The target is a THAP4-like heme-binding beta-barrel domain-containing protein from Pterygota, the winged insects; the sequence shown may be just one domain of it.

Target sequence: MPPVQFHPAVEPIRWLVGKWKSTKAVGDFPTIKPFTYNEEMEFESLGQPLLNYQSKTCHPVANNPMHLESGFLRINPGTSNVAFMVSHNFGLVSLEEGTVVDNNLNLKSTHIGRMSFAKDPAVTEIARSFVYSPNDKKLHITVLMATSNTELHQHLVVEYEKL

The binder is a helical miniprotein of 91 residues.

Starting binder: NEEDKKILEEFKKIFKKMSLEELYDAEDIFEEMVQKLRKKVEETGSEKLKRELELLLRIYFVLMKAIYERQEELGVSDPYLKYYKDFLDNQ

Predicted complex (target, then binder):
């Protein structure tokens, strides 16, 4: 395992580094029953102007894997501009861009790639808000989603604590 | 085993007749049952309760699959959850 090192460029997003476990994770979307899940998420620095990213969600009752994400959160050195490149286990890739200000990171998809045999409805837009509260050491993430039949709507709201 | 398969087939028939709202109500009930039984297994280590929990979880998987199938029939599904049915089909 490489030593923990931080490229100077990642300082604005350094508060994301570590392993995170959800304390409350709720999904909601028009016309379905709200649902809950368990999530473990990790951002890892390896000394480049980026963080490695992975996330695994599990069904809260059955404990088997549900949604998985992997990717990279890159920051443009000397700026607050970030790009989040994410692969999703249901056959979607997203490029999301935005900015970090203090402990707030906001991202919106600029490109979404979808496998040719993906089932409808298609995801057409993703937006994410990350808010870290240092006083209570909690990370909050809100994910918005648009699909081919639903305009952009809040989808996931998750609170995490660092492991 | 053949007895468990008969039980699962009966629950498949029952769940197929239920509305999506009835399936959601059943989901709440079965979730509570699984959580309570899992806690008892953790506290006692009982092999009998472990076998009961295994069957209860399989019934719960049949229920979840019925929910996702009904959602698909009604055109009300979440892309993030839709592929979870593929996992359930393999259980």
């Amino acid at each position: 395992m490489p030593p923990v090192q931080f490229h100077p460029a990642v300082e604005p997003i350094r508060w994301l580094v570590g392993k995170w476990k959800s304390t409350k994770a709720v999904g909601d979307f028009p016309t379905i029953k709200p649902f809950t899940y368990n999530e473990e998420m990790e951002f890892e620095s390896l000394g480049q102007p980026l963080l490695n990213y992975q996330s695994k969600t599990c069904h809260p009752v059955a404990n088997n894997p549900m949604h998985l994400e992997s990717g990279f959160l890159r920051i443009n050195p000397g700026t607050s501009n970030v790009a989040f490149m994410v692969s999703h286990n249901f056959g979607l890739v997203s490029l999301e861009e935005g900015t970090v200000v203090d402990n707030n990171l906001n991202l919106k998809s600029t490109h979404i790639g979808r496998m040719s045999f993906a089932k409808d409805p298609a995801v057409t837009e993703i937006a994410r808000s990350f808010v870290y509260s240092p006083n209570d050491k909690k990370l909050h993430i809100t994910v918005l989603m648009a699909t081919s039949n639903t305009e952009l709507h809040q989808h996931l709201v998750v609170e995490y604590e660092k492991l | 085993n053949e007895e468990d398969k008969k039980i699962l087939e009966e629950f498949k028939k029952i769940f197929k007749k239920m509305s999506l709202e009835e399936l959601y109500d059943a989901e709440d009930i079965f979730e509570e049952m699984v959580q309570k039984l899992r806690k008892k297994v953790e506290e006692t280590g009982s092999e009998k309760l472990k076998r009961e929990l295994e069957l209860l979880l399989r019934i719960y998987f049949v229920l979840m699959k019925a929910i996702y199938e009904r959602q698909e029939e009604l055109g009300v599904s979440d892309p993030y959850l839709k592929y979870y049915k593929d996992f359930l089909d393999n259980q």

The site includes the target's strand residues M66, H67, M145, H155 and L156, along with loops carrying F29 to F35, H59 to P65, F90, and K119 to V123. The binder faces it with helices 2, 3 and 4 and the loop between helices 3 and 4. All structures and binding effects described here are computed, and none has been measured.

The first design pairs Y24H with Y80N and is strongly disfavored by the calculation. In the starting binder, Y24 on helix 2 packs and hydrogen bonds with the target's K33, while Y80 in the loop sits among the target's H67, F90, M145, H155 and L156. The variant has no reliable pose. A small, polar asparagine probably cannot fill that largely hydrophobic pocket, though Y24H may also contribute.

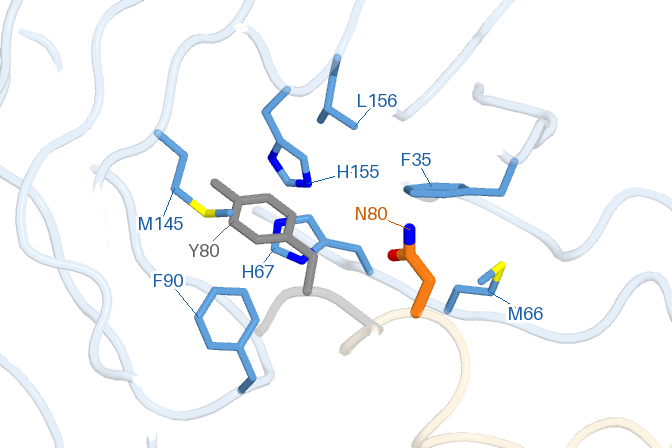
Y80N overlaid on the earlier pose near the target's H67, F90, M145 and H155, with the old side chain gray, the new one orange and target residues blue. Only one of the repeated predictions is pictured each time, with dashes for its possible hydrogen bonds; the text goes by what most predictions agree on, which may be fewer bonds.

Y80N together with Y84F is expected to reduce affinity sharply. Y84, on binder helix 4, lies against the target's H59, N64 and M66 and hydrogen bonds to N64. Phenylalanine keeps the ring but lacks the hydroxyl. The complex is too uncertain to show which change matters, although Y80N is a shared suspect with the previous design.

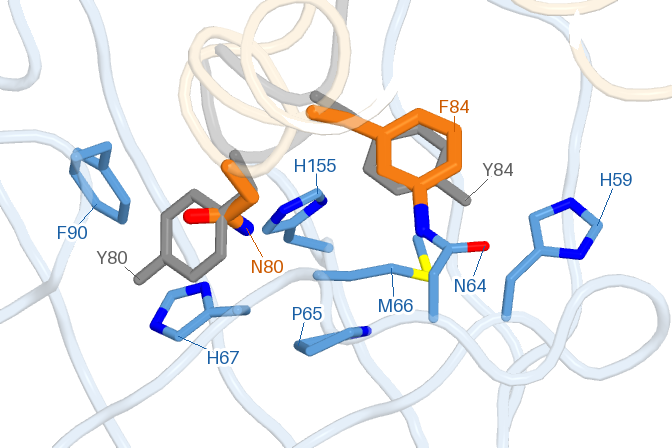
Y80N and Y84F with the target's H59, N64, M66, H67, F90 and H155.

With Q71K and D78E, the design is expected to be a much weaker binder. Q71 on helix 3 only grazes the target's I32, whereas the loop residue D78 contacts I32 and hydrogen bonds to H155. No dependable pose emerges. Glutamate preserves the charge, but its extra length might misplace the carboxylate.

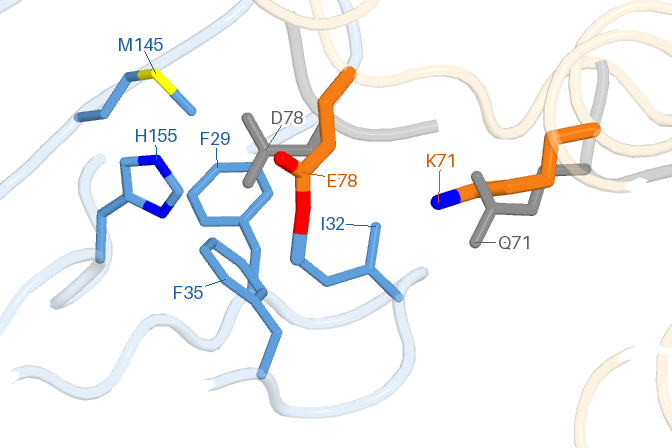
D78E and Q71K with the target's F29, I32, F35 and H155.

The calculation strongly disfavors V34Y with Y80H. V34 on helix 2 normally rests on the target's V61, and the variant cannot be placed with confidence. Histidine is aromatic, but it is smaller and more polar than tyrosine and may suit the pocket around binder position 80 poorly.

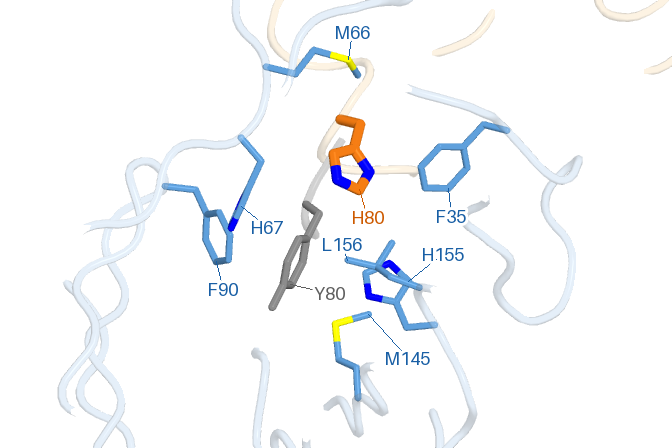
Y80H overlaid on the earlier pose among the target's H67, F90, M145, H155 and L156.

Combining Y24V with V34Y is expected to reduce affinity. V24 still touches the target's K33 but loses the hydrogen bond, and Y34 still meets V61. The binder's R38 no longer bonds to the V61 backbone, and its K82 comes near the like-charged target R114. Since a pose survives with V34Y here, Y80H is the likelier cause of the previous, larger drop.

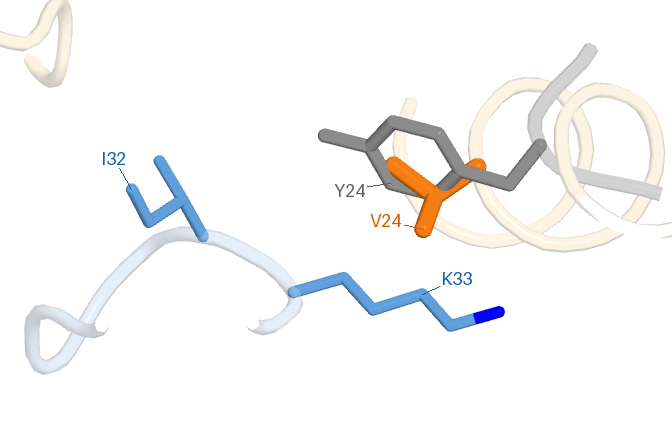
Y24V beside the target's I32 and K33.

The design carrying M64F and Y83R is expected to be a weaker binder. On helix 3, F64 packs against the target's H59 as methionine did. On helix 4, Y83 had contacted the target's F90, M115 and K119 and bonded to the K119 backbone; arginine merely brushes M66 and F90. The binder's K85 also approaches K119, so excess positive charge may be part of the cost.

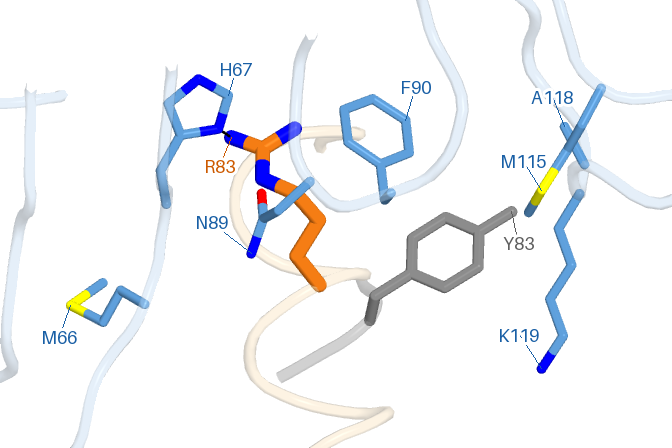
Y83R with the target's M66, F90, M115 and K119.

V34F plus Y80E is strongly disfavored by the calculation. F34 adds bulk where valine met the target's V61, and E80 replaces the ring that lay against F90, M145 and L156. The pose is unresolved, but burying a carboxylate in such surroundings would plausibly be costly.

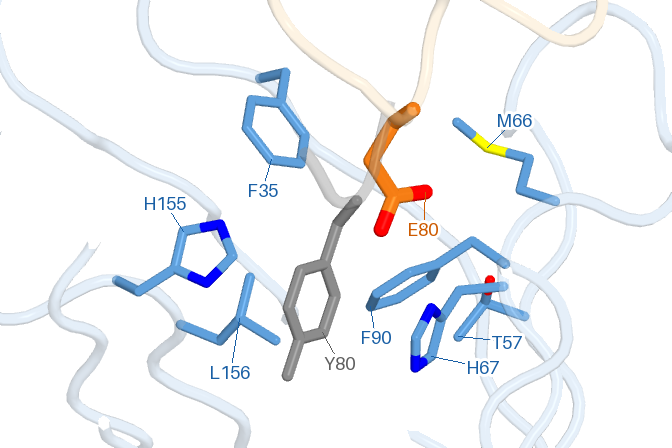
Y80E overlaid on the earlier pose near the target's H67, F90, H155 and L156.

For R38L with P79Y, a large loss of affinity is expected. Leucine cannot reproduce the hydrogen bond from R38, on helix 2, to the target's V61 backbone. P79 in the binder loop nestles against the target's P121, V123, M145 and T147, where tyrosine may be too large. No trustworthy pose is available to check either idea.

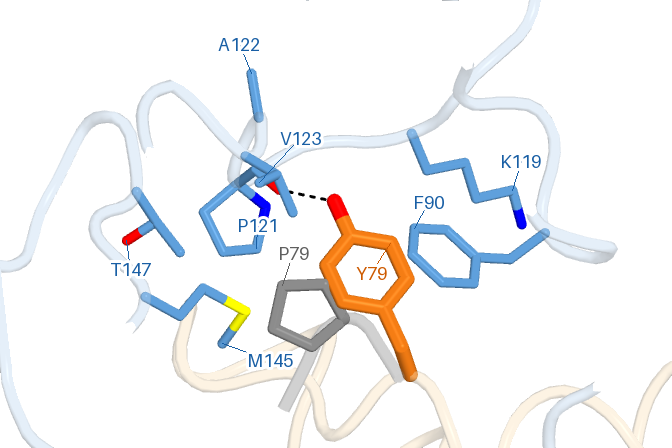
P79Y with the target's P121, V123, M145 and T147.

Y24L and Y60S are expected to make a much weaker binder. The mutations remove one ring from the target's K33 and another, on helix 3, from H59 and V61. Serine would cover little of that surface, but with the binder's placement uncertain, the effects cannot be separated.

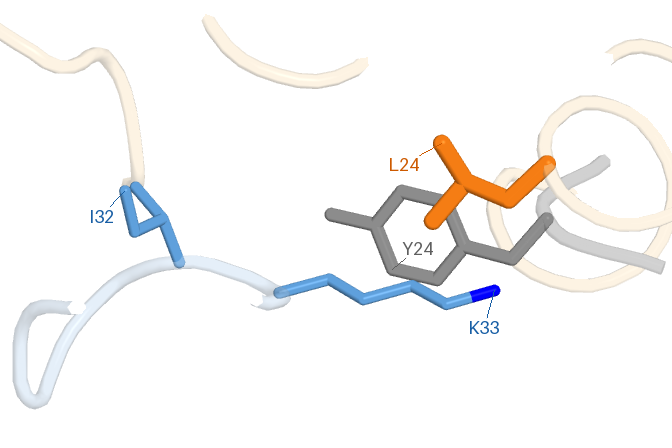
Y24L beside the target's I32 and K33.

The pair P79Q and Y84L is also heavily disfavored, and yields no credible pose. Glutamine puts a flexible, polar side chain where proline met the mostly nonpolar patch around the target's V123. Leucine gives up the ring and hydroxyl that Y84 presented to N64. Either could be responsible, and the starting binder remains the current lead.

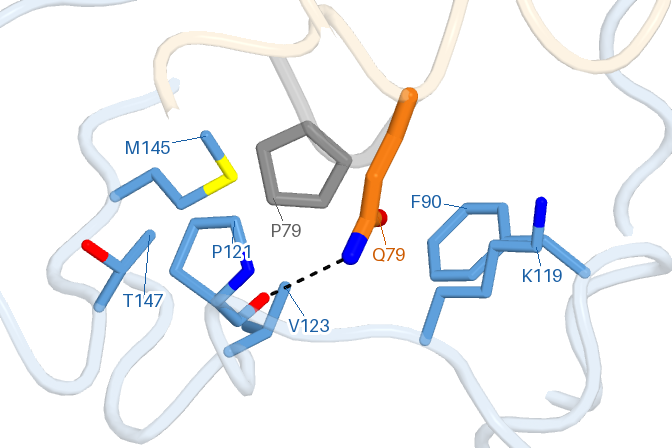
P79Q with the target's P121, V123, M145 and T147.

E27D with K85H is expected to enhance affinity. On helix 2, D27 keeps the salt bridge to the target's K33; on helix 4, neither K85 nor H85 makes a lasting target contact. Elsewhere, binder Q35, L57 and F61 gain packing on the target's V61, A62 and N64, respectively, while Y60 and Y83 lose some contacts. The mutated residues' own contacts do not explain the gain. This design becomes the current lead.

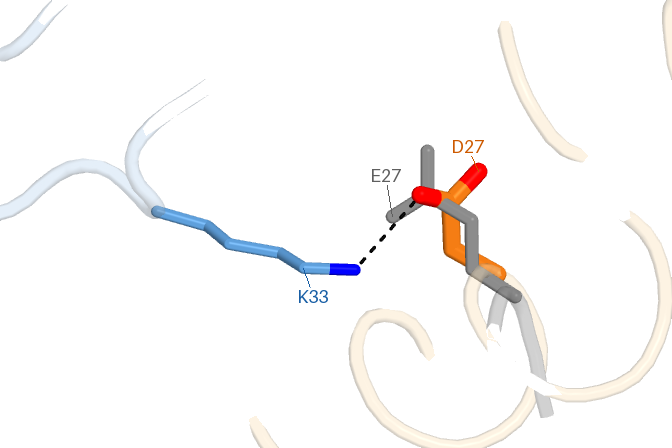
E27D beside the target's K33.

Adding F61Y and K82G is favored by the calculation. Y61 on helix 3 stays against the target's N64 and adds a hydrogen bond to the A62 backbone. In the current lead, K82 on helix 4 sits near the target's K119; glycine removes that like-charge pairing and bonds to K119 through its backbone. Binder Y83 also recovers contacts with M115 and K119. Both mutations plausibly help, and both are kept.

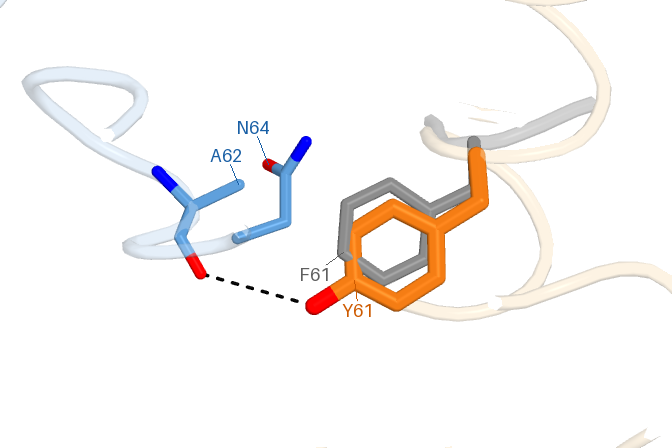
F61Y with the target's A62 and N64.

With F11Y and Q71Y added, the design is expected to be a stronger binder. Position 11 on helix 1 has no persistent target contact before or after. Y71 packs on the target's I32, which glutamine scarcely reached, and hydrogen bonds to the K33 backbone. Its longer reach is the more apparent explanation, though it is not tested alone. Meanwhile, binder Y83 shifts from F90 and M115 toward M66. Both mutations enter the current lead.

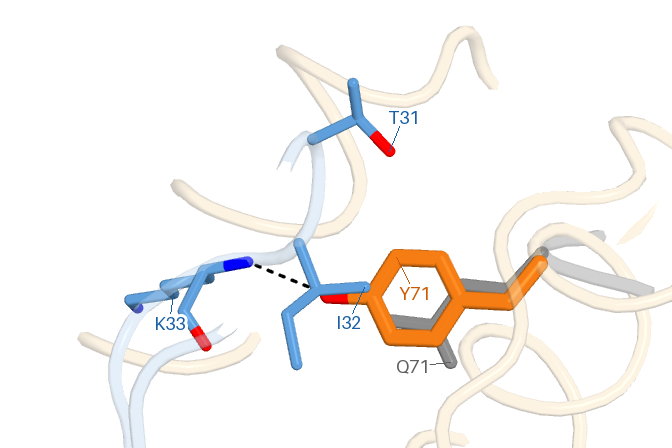
Q71Y with the target's T31, I32 and K33.

Q35I and Y83G are expected to enhance affinity further. I35 on helix 2 keeps the contact with the target's V61, now with a nonpolar side chain to match. G83 gives up tyrosine's packing on M66 and only skims M66 and N89. Binder E72 gains a salt bridge to the target's K119, V76 reaches I32, and D78 reaches F29, although the D27 salt bridge and the Y71 hydrogen bond disappear. Removing the ring may let the binder settle differently; it also suggests that the earlier Y83R design suffered from more than a missing ring. The pair is carried forward.

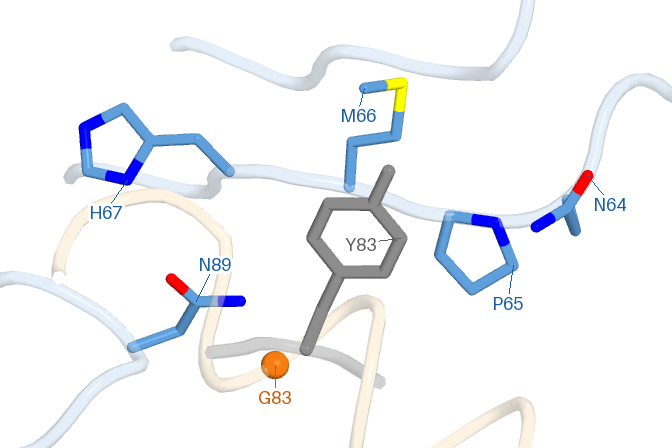
Y83G with the target's N64, M66, H67 and N89.

Introducing D28W and P79M is expected to reduce affinity greatly. W28 on helix 2 loses aspartate's salt bridge to the target's K33 and finds no steady replacement, although D27 regains its own bridge. M79 retains F90 and M145 and reaches H67, but leaves F29, P121, V123 and T147. Binder D78 loses packing on F29 and H155, and Y80 on F90, suggesting that the whole loop is displaced.

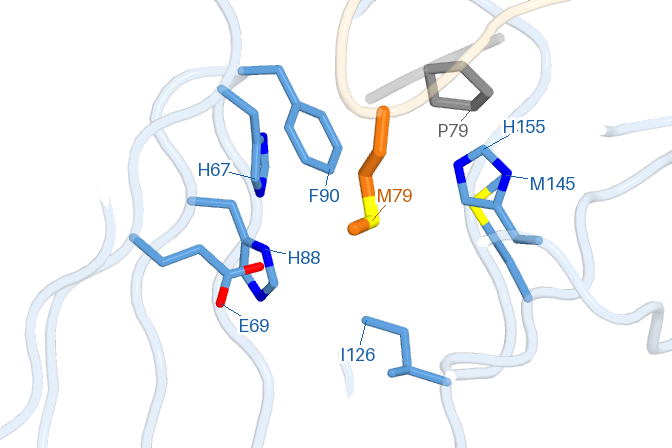
P79M with the target's H67, H88, F90, M145 and H155.

The calculation disfavors P79G with L81N. G79 makes only glancing contact with the target's F90, P121 and V123, and N81 loses leucine's packing on F35. The neighboring binder residue V76 also leaves I32. Less hydrophobic contact and a more flexible loop probably outweigh the bonds regained by D27 and Y61, so the current lead stands.

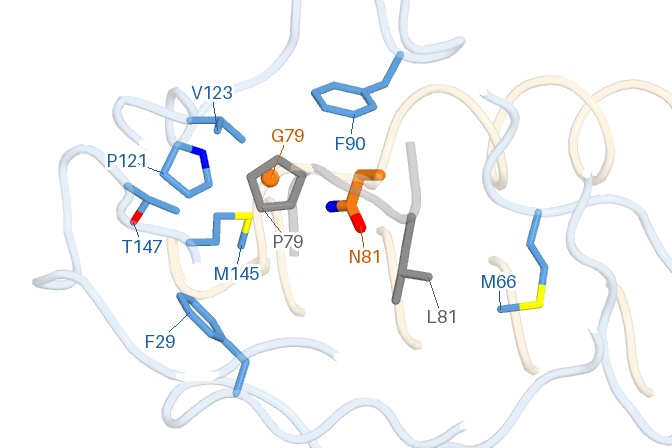
P79G and L81N with the target's F29, F90, P121, V123 and M145.

The best design overall is the one completed by Q35I and Y83G, carrying F11Y, E27D, Q35I, F61Y, Q71Y, K82G, Y83G and K85H. It is expected to be a much stronger binder than the start, and its modelled interface is confident.

Final binder: NEEDKKILEEYKKIFKKMSLEELYDADDIFEEMVIKLRKKVEETGSEKLKRELELLLRIYYVLMKAIYERYEELGVSDPYLGGYHDFLDNQ

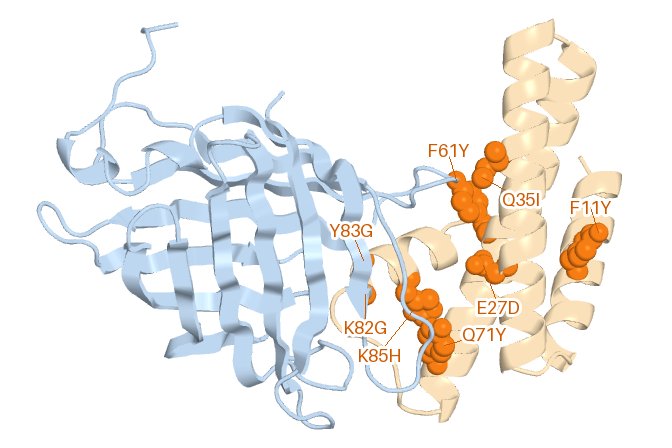
The whole final complex, with the target pale blue, the binder pale orange and side chains that differ from the start as orange spheres.

Because the mutations come in pairs, preferences at single positions are inferences. The predictions favor an intact binder loop: a short acid at 78 bonding to the target's H155, a compact proline at 79 against P121, V123, M145 and T147, a large aromatic at 80 among H67, F90, M145, H155 and L156, and a hydrophobic side chain at 81 against F35.

Around that loop, they favor tyrosines at binder positions 24, 60, 61, 71 and 84, facing the target's K33, H59, N64, I32 and N64/M66, respectively. The target's V61 is best served by nonpolar side chains at 34 and 35, with R38 bonding to its backbone. Binder acids at 28 and 72 complement the target's K33 and K119, and glycine is accommodated at 82 and 83. The predictions argue against replacing P79, putting smaller polar or charged residues at 80, stripping the rings from 24, 60 or 84, and placing positive charge on helix 4 near the target's K119.